Notebook: a helical minibinder against a thymidylate kinase-like protein

The surface under study lies on the thymidylate kinase-like domain-containing protein of a DPANN archaeon. It combines a helix and the loop after it (T16, E19, L20, E22, T23, V24, Y27, A28, K29, K30) with a second helical stretch (L177, E178, E179, T181, E182, F185, E189). Acidic side chains dominate, with greasy patches at L20, V24 and F185, an aromatic ring at Y27, and a small basic corner at K29 and K30. Every structure and every binding outcome below was computed; none was measured. The binder is a minibinder of 88 residues, and its edits fell on its second and third helices. The starting design, the first running best, had no reliably predicted position on the target, so its contacts could not be read.

Target sequence: MKVIEFMGMPRAGKSTQFELVETVLSYAKKKKVRCLYEAVRNCPLDRKDRFQYNSWSLHHTINRLMEARMQDVDYILVERGIWDHAAFSIALYFDGKISKQQYLAQRRYCKGFGFLEDTVLAFFIDPETSVEREQKYHNQQGIVTNINFLSYLFEAYKRTIKKVEQKICIIDSSKPLEENTEEIFSHIEQL

Starting binder: MFEDLQELKKQVKKLAKNSKLSSTHKELLEVIIEIAEAMQKEIKREDKEDFENLSPDEKRERRRRRGRRRRLIRVLFRIVFWIASQVR

Predicted structure:
């Protein structure tokens, strides 16, 4: 069983690659695949308390990973997993929304559960391009459009990839989708 | 949607005859054929279902699955045409 996290910037092509990887593994490779989609919108807590909100999301993700690992499947694909939550805690700290103590606690906690994942696909796009793509898509879905927070998030991902203990594939989403697809499948084949 | 997948397979088989294909490109084309055939089989199964007798959750899941399939077919065509441009 291999657990693959998809983390990275908003509008960096993460969802398209997630669907493509799932499709290749299940249809062409005849593998049993479990997908854990992002579910933060189901959080019952007040979004004003950013530490509690991010903690709930992290605990929910960890619980779903532990439960999914009990299943007879070949792959678990995680949309925004443990390492993405570590990156968000850094970005929230940079943005002044959580304390240093809260950020350090969440970082330590995420590291303790990193063993639940085998690899991370980290999707990068510059904050300006992320805003441009989000504004084009904005009328259909609500999402982060604050350029300052996206800049914090970009820096947070750069720091987080240096701390990931699992194998990592860094994807530059300014490159053609097709080129990135080839790189991702080469990485998965080597797991 | 079934006919789009048939056209996709036709384009892949035509391209697979190109002697300049790398082993990586050849493997991708084989994977695309497998995906297209699996999706066609899935569509045939769905066409035999009595949609009106599905539960609300089953109807929603079928709609999501069909929407995802349409998006992926477009991506698969892009990959095939990209490979074709690399070996021209």
């Amino acid at each position: 069983m291999k657990v693959i996290e998809f983390m990275g910037m908003p509008r960096a092509g993460k969802s398209t690659q997630f669907e493509l990887v799932e499709t290749v593994l299940s249809y062409a490779k005849k593998k049993k695949v479990r997908c854990l989609y992002e579910a933060v919108r189901n959080c019952p807590l007040d979004r004003k308390d950013r530490f509690q909100y991010n903690s709930w999301s992290l605990h929910h993700t960890i619980n779903r990973l532990m439960e999914a690992r009990m299943q007879d499947v070949d792959y678990i694909l995680v949309e925004r997993g443990i390492w993405d939550h570590a990156a968000f805690s850094i970005a929230l700290y940079f943005d002044g929304k959580i304390s240093k103590q809260q950020y350090l606690a969440q970082r330590r906690y995420c590291k303790g559960f990193g063993f639940l994942e085998d690899t991370v696909l980290a999707f990068f796009i510059d904050p300006e391009t992320s805003v441009e793509r989000e504004q084009k898509y904005h009328n259909q879905q609500g999402i982060v459009t604050n350029i300052n927070f996206l800049s914090y998030l970009f820096e947070a991902y750069k720091r987080t990839i240096k701390k990931v203990e699992q194998k990592i594939c860094i994807i530059d989403s300014s490159k053609p989708l097709e080129e990135n697809t080839e790189e991702i499948f080469s990485h998965i084949e080597q797991l | 949607m079934f006919e789009d997948l048939q056209e996709l397979k036709k384009q892949v088989k035509k391209l697979a005859k190109n002697s300049k294909l790398s082993s990586t490109h050849k493997e991708l084309l084989e994977v695309i054929i497998e995906i297209a055939e699996a999706m066609q089989k899935e569509i045939k199964r769905e066409d035999k279902e009595d949609f009106e007798n599905l539960s609300p959750d089953e109807k929603r899941e079928r709609r999501r699955r069909r929407g995802r399939r349409r998006r992926l077919i477009r991506v698969l065509f892009r990959i095939v045409f990209w490979i074709a441009s690399q070996v021209r």

Round 1. The edits were A38→M + R78→H, the first on helix 2 and the second on helix 3 of the binder. With the pose unsettled, neither old residue had a contact that could be trusted. In the presence of A38→M + R78→H, predicted binding to the target appeared diminished, and the running best stayed. The new pose was no clearer. Histidine carries less positive charge than arginine, a possible handicap near acidic residues, but the pair cannot be separated.

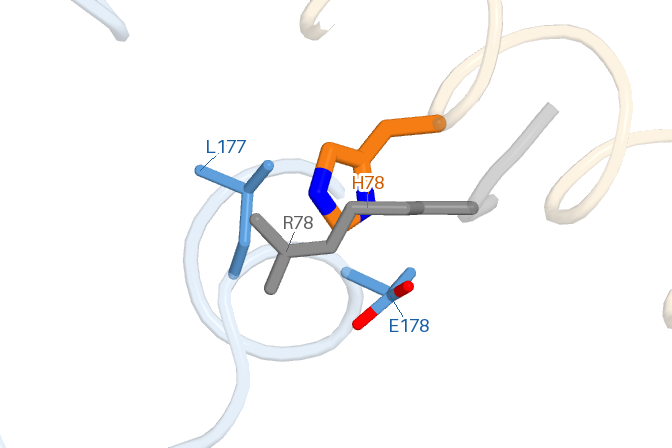
Close-up of R78→H, with the old side chain gray, the new one orange, and target residues L177 and E178 blue. These views use one predicted model apiece and draw its polar contacts as dashes; only those that persist from model to model count as bonds in the text.

Round 2. The edit was H25→F, near the start of helix 2. The old histidine had no dependable contact to report. Judged against the running best, H25→F was predicted to confer diminished binding to the target, and it was not carried forward. The phenylalanine had no dependable contact either. It trades a polar ring for a greasy one, but nothing in the contacts explains the loss.

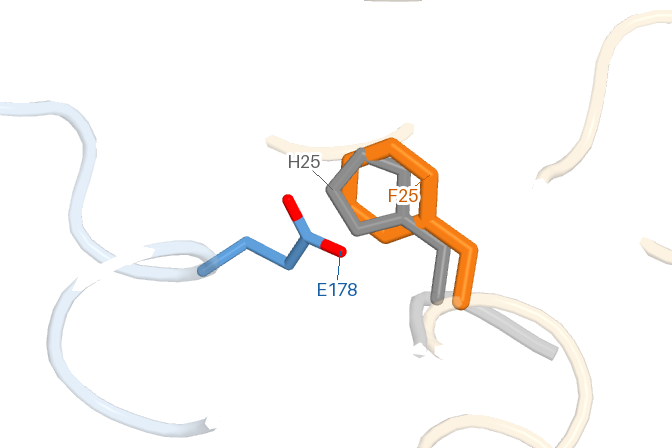
Close-up of H25→F, with the old binder laid onto the new pose and target residue E178 drawn.

Round 3. The edit was L72→Q, on helix 3. What the old leucine touched was unresolved. The entry for L72→Q listed its predicted effect on binding as unfavorable, and the running best was kept. The glutamine's surroundings were equally uncertain. The likely reason is polarity: glutamine gives up leucine's greasy character at a similar size.

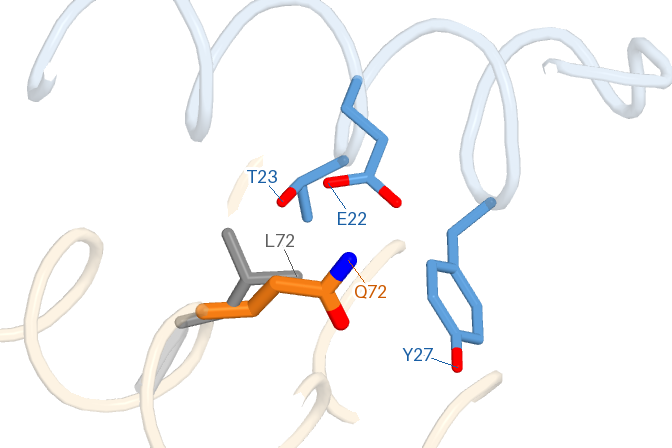
Close-up of L72→Q, with the old binder laid onto the new pose and target residues E22, T23 and Y27 drawn.

Round 4. The edits were I35→V + L72→H, one on each of the two helices. Neither old side chain had a readable contact. Prediction for I35→V + L72→H in the binder — weakens binding to the target. The running best stood. No contact could be read for the new residues. Valine is smaller than isoleucine and histidine more polar than leucine, so either change might have cost something; the round does not say which.

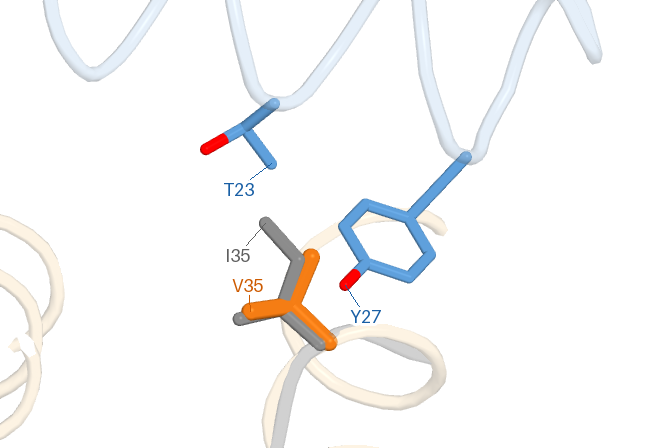
Close-up of I35→V, with the old binder laid onto the new pose and target residues T23 and Y27 drawn.

Round 5. The edit was I35→L, made alone on helix 2. The old isoleucine's contacts were again undefined. Predicted binding strength for the I35→L variant seemed lower than for the running best, which was retained. The leucine's contacts were undefined too. Since the two side chains are equally greasy and equal in size, the difference may lie in shape, though the contacts cannot confirm it.

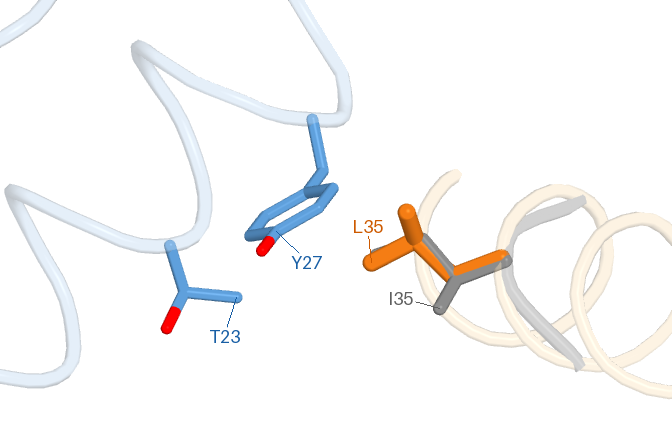
Close-up of I35→L, with the old binder laid onto the new pose and target residues T23 and Y27 drawn.

Round 6. The edits were I35→M + R68→H, on helix 2 and helix 3. No trustworthy contact was known for either old residue. With the running best as the baseline, I35→M + R68→H was predicted to lower affinity for the target, and the edits were dropped. The new pose stayed unsettled. Losing most of arginine's positive charge could hurt beside an acidic surface, but the methionine may share the blame.

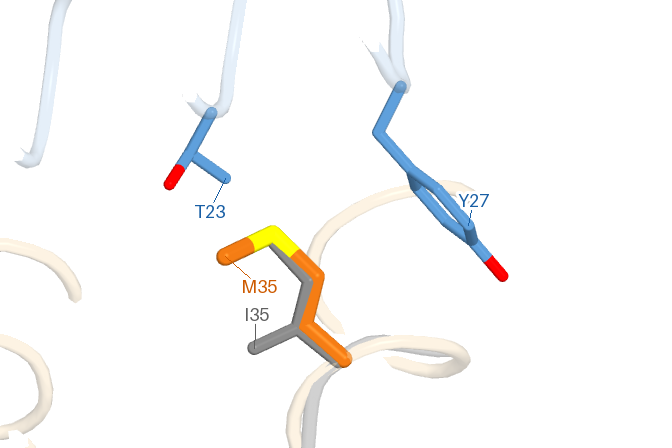
Close-up of I35→M, with the old binder laid onto the new pose and target residues T23 and Y27 drawn.

Round 7. The edit was V31→D, on helix 2. The old valine had no contact that could be relied on. In the presence of V31→D, predicted binding to the target appeared greatly enhanced, and the variant became the running best. The pose was now clear: D31 rested against the target's A28 and formed a salt bridge with K29. The likely reason is charge, an acid meeting one of the few basic residues on this surface.

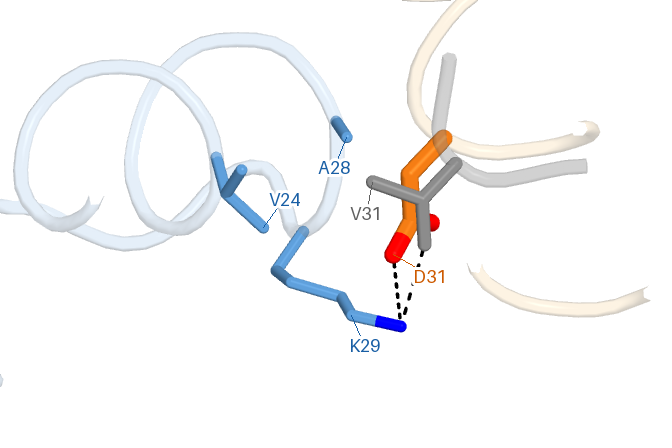
Close-up of V31→D, with target residues V24, A28 and K29 drawn.

Round 8. The edit was W82→Y, on helix 3, where the tryptophan lay against the target's E178. Judged against the running best, W82→Y was predicted to confer essentially no change in binding to the target, and W82 was kept. The tyrosine reached E178, E179 and E182. Both side chains are aromatic, which may be why one could stand in for the other.

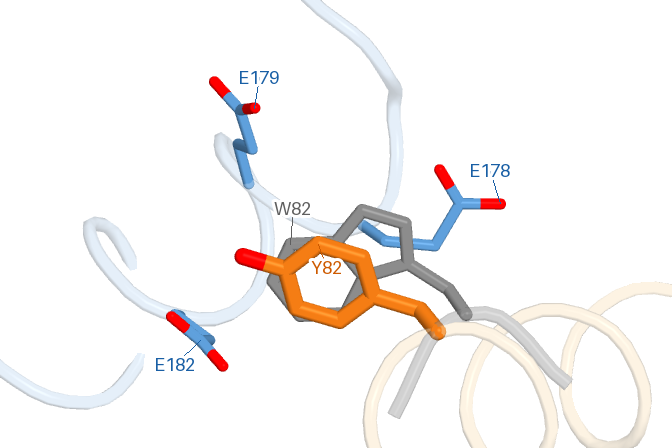
Close-up of W82→Y, with target residues E178, E179 and E182 drawn.

Round 9. The edits were A38→Y + R78→K. The old alanine touched the target's Y27; the old arginine touched L177 and held a salt bridge with E178. The entry for A38→Y + R78→K listed its predicted effect on binding as unfavorable, so the running best remained. Y38 still met Y27, but K78 only leaned on E178, without the salt bridge. I35, M39 and E42 also lost their contacts with Y27, while D31 gained V24. The bulkier tyrosine may have disturbed its neighbors, though the lysine could also have contributed.

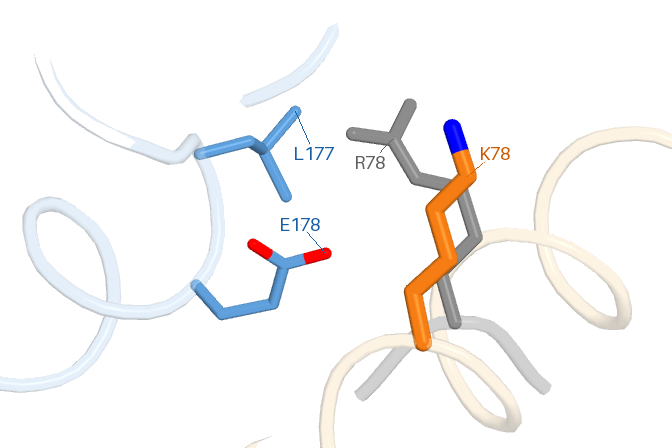
Close-up of R78→K, with target residues L177 and E178 drawn.

Round 10. The edits were D31→W + R78→I. The aspartate touched A28 and paired with K29; the arginine touched L177 and paired with E178. Prediction for D31→W + R78→I in the binder — strongly weakens binding to the target. Neither edit was carried forward. W31 spread over V24, A28, K29 and F185, while I78 had only a faint contact with L177. The extra greasy contact apparently did not repay the loss of charge pairing at both positions.

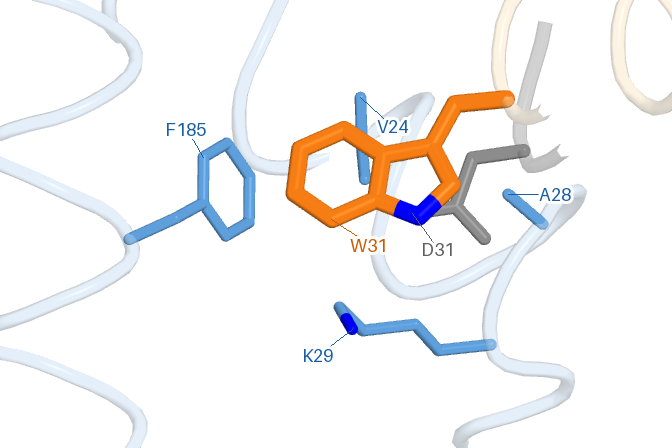
Close-up of D31→W, with target residues V24, A28, K29 and F185 drawn.

Round 11. The edit was E27→K, on helix 2. The glutamate formed a salt bridge with the target's K29 but sat close to the like-charged E189. Predicted binding strength for the E27→K variant seemed about level with the running best, which kept E27. K27 made only a marginal contact with E189, and E34 lost its salt bridge with K30. Relief from the clash with E189 may have offset the lost pairings.

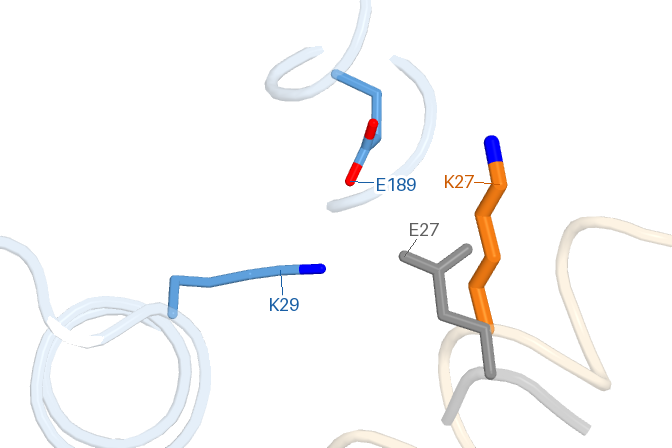
Close-up of E27→K, with target residues K29 and E189 drawn.

Round 12. The edits were M39→F + L72→M. The old methionine touched Y27; the old leucine touched E19, L20 and T23. With the running best as the baseline, M39→F + L72→M was predicted to raise affinity for the target, and both edits were carried forward. F39 met T23 as well as Y27, while M72 kept all three of leucine's contacts. An aromatic ring beside Y27 is a plausible source of the gain, but the pair was never split.

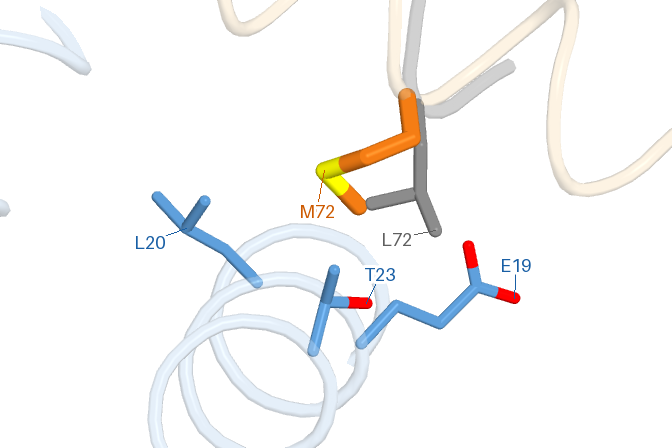
Close-up of L72→M, with target residues E19, L20 and T23 drawn.

Round 13. The edit was F39→G, at the helix 2 position where phenylalanine touched T23 and Y27. In the presence of F39→G, predicted binding to the target appeared severely diminished, and F39 stayed in the running best. G39 had no lasting contact with the target, and E42 no longer rested on Y27. Glycine has no side chain with which to fill the space the ring had occupied.

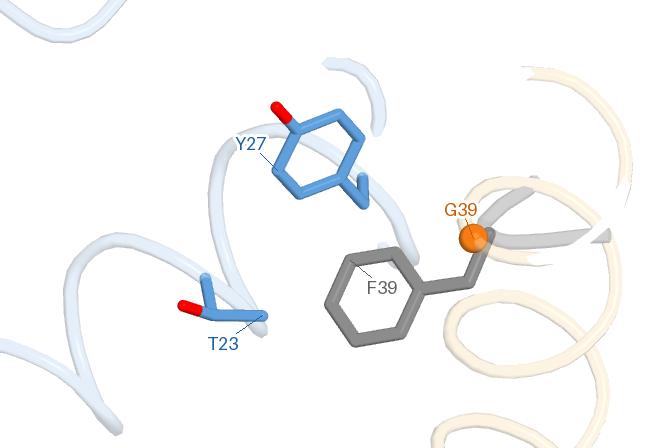
Close-up of F39→G, with target residues T23 and Y27 drawn.

Round 14. The edit was R74→P, on helix 3, where the arginine had no lasting contact with the target. Judged against the running best, R74→P was predicted to confer improved binding to the target, and it was carried forward. P74 touched nothing on the target either. Elsewhere, R68 gained a hydrogen bond and packing with Y27, while M72 lost T23. The effect may be indirect, but these contacts do not show how proline produced it.

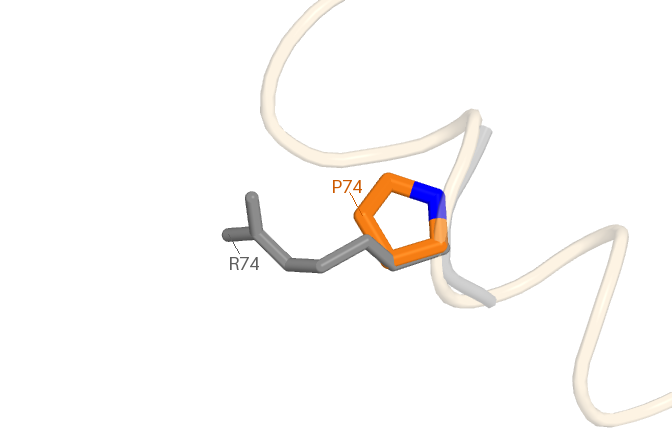
Close-up of R74→P, with no target residue close enough to be drawn.

Round 15. The edits were E27→S + E34→K, both on helix 2. E27 paired with K29 while crowding E189; E34 lay against A28. The entry for E27→S + E34→K listed its predicted effect on binding as null, or nearly so, and the running best was left as it was. S27 had only slight contact with K29 and E189, and K34 still lay against A28. Serine removes both the attraction to K29 and the repulsion from E189, which may roughly cancel.

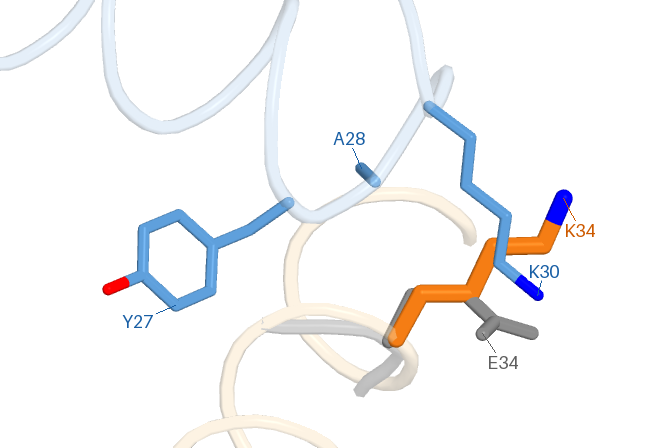
Close-up of E34→K, with target residues Y27, A28 and K30 drawn.

The overall best was therefore the round 14 design, carrying V31→D, M39→F, L72→M and R74→P. It was predicted to bind far better than the starting design, in a confidently placed pose.

Final binder: MFEDLQELKKQVKKLAKNSKLSSTHKELLEDIIEIAEAFQKEIKREDKEDFENLSPDEKRERRRRRGRRRRMIPVLFRIVFWIASQVR

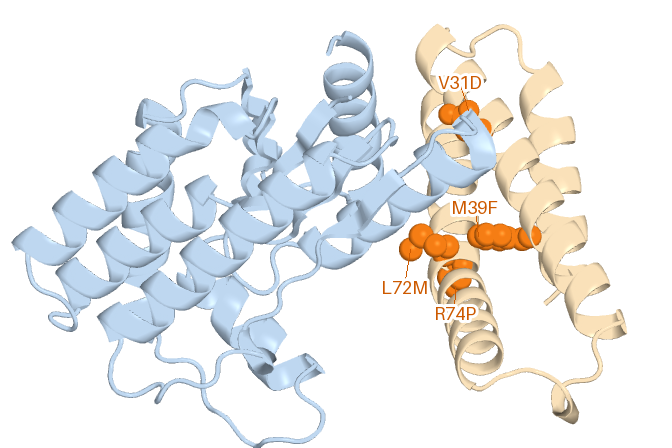
The whole final complex, with the target pale blue, the binder pale orange, and the side chains that differ from the start shown as orange spheres.

What this target wants from a binder, as far as the predictions go, is two helices with different jobs. On helix 2, position 31 favors an acid that can pair with K29; the bulky tryptophan tried there fared much worse, though alongside a change at 78. Position 39 favors a large aromatic side chain against T23 and Y27, and glycine there is to be avoided. Isoleucine is the safest choice at 35, where it meets T23, V24 and A28, since valine, leucine and methionine all ranked lower, only leucine having been tested alone. Small alanine at 38 is favored more tentatively, because both larger replacements came with changes at 78. Position 27 is tolerant.

On helix 3, arginines at 68, 71 and 78 pair with E22, E19 and E178. Keeping arginine at 78 is favored, although every replacement there came with a second edit. Position 72 favors a greasy side chain near E19 and L20: glutamine alone ranked lower, while methionine was accepted alongside F39. Position 82 favors an aromatic ring beside E178, E179 and E182, with tryptophan and tyrosine about equal. Proline at 74 helped without touching the target, so it is a result to keep, not yet a rule to generalize.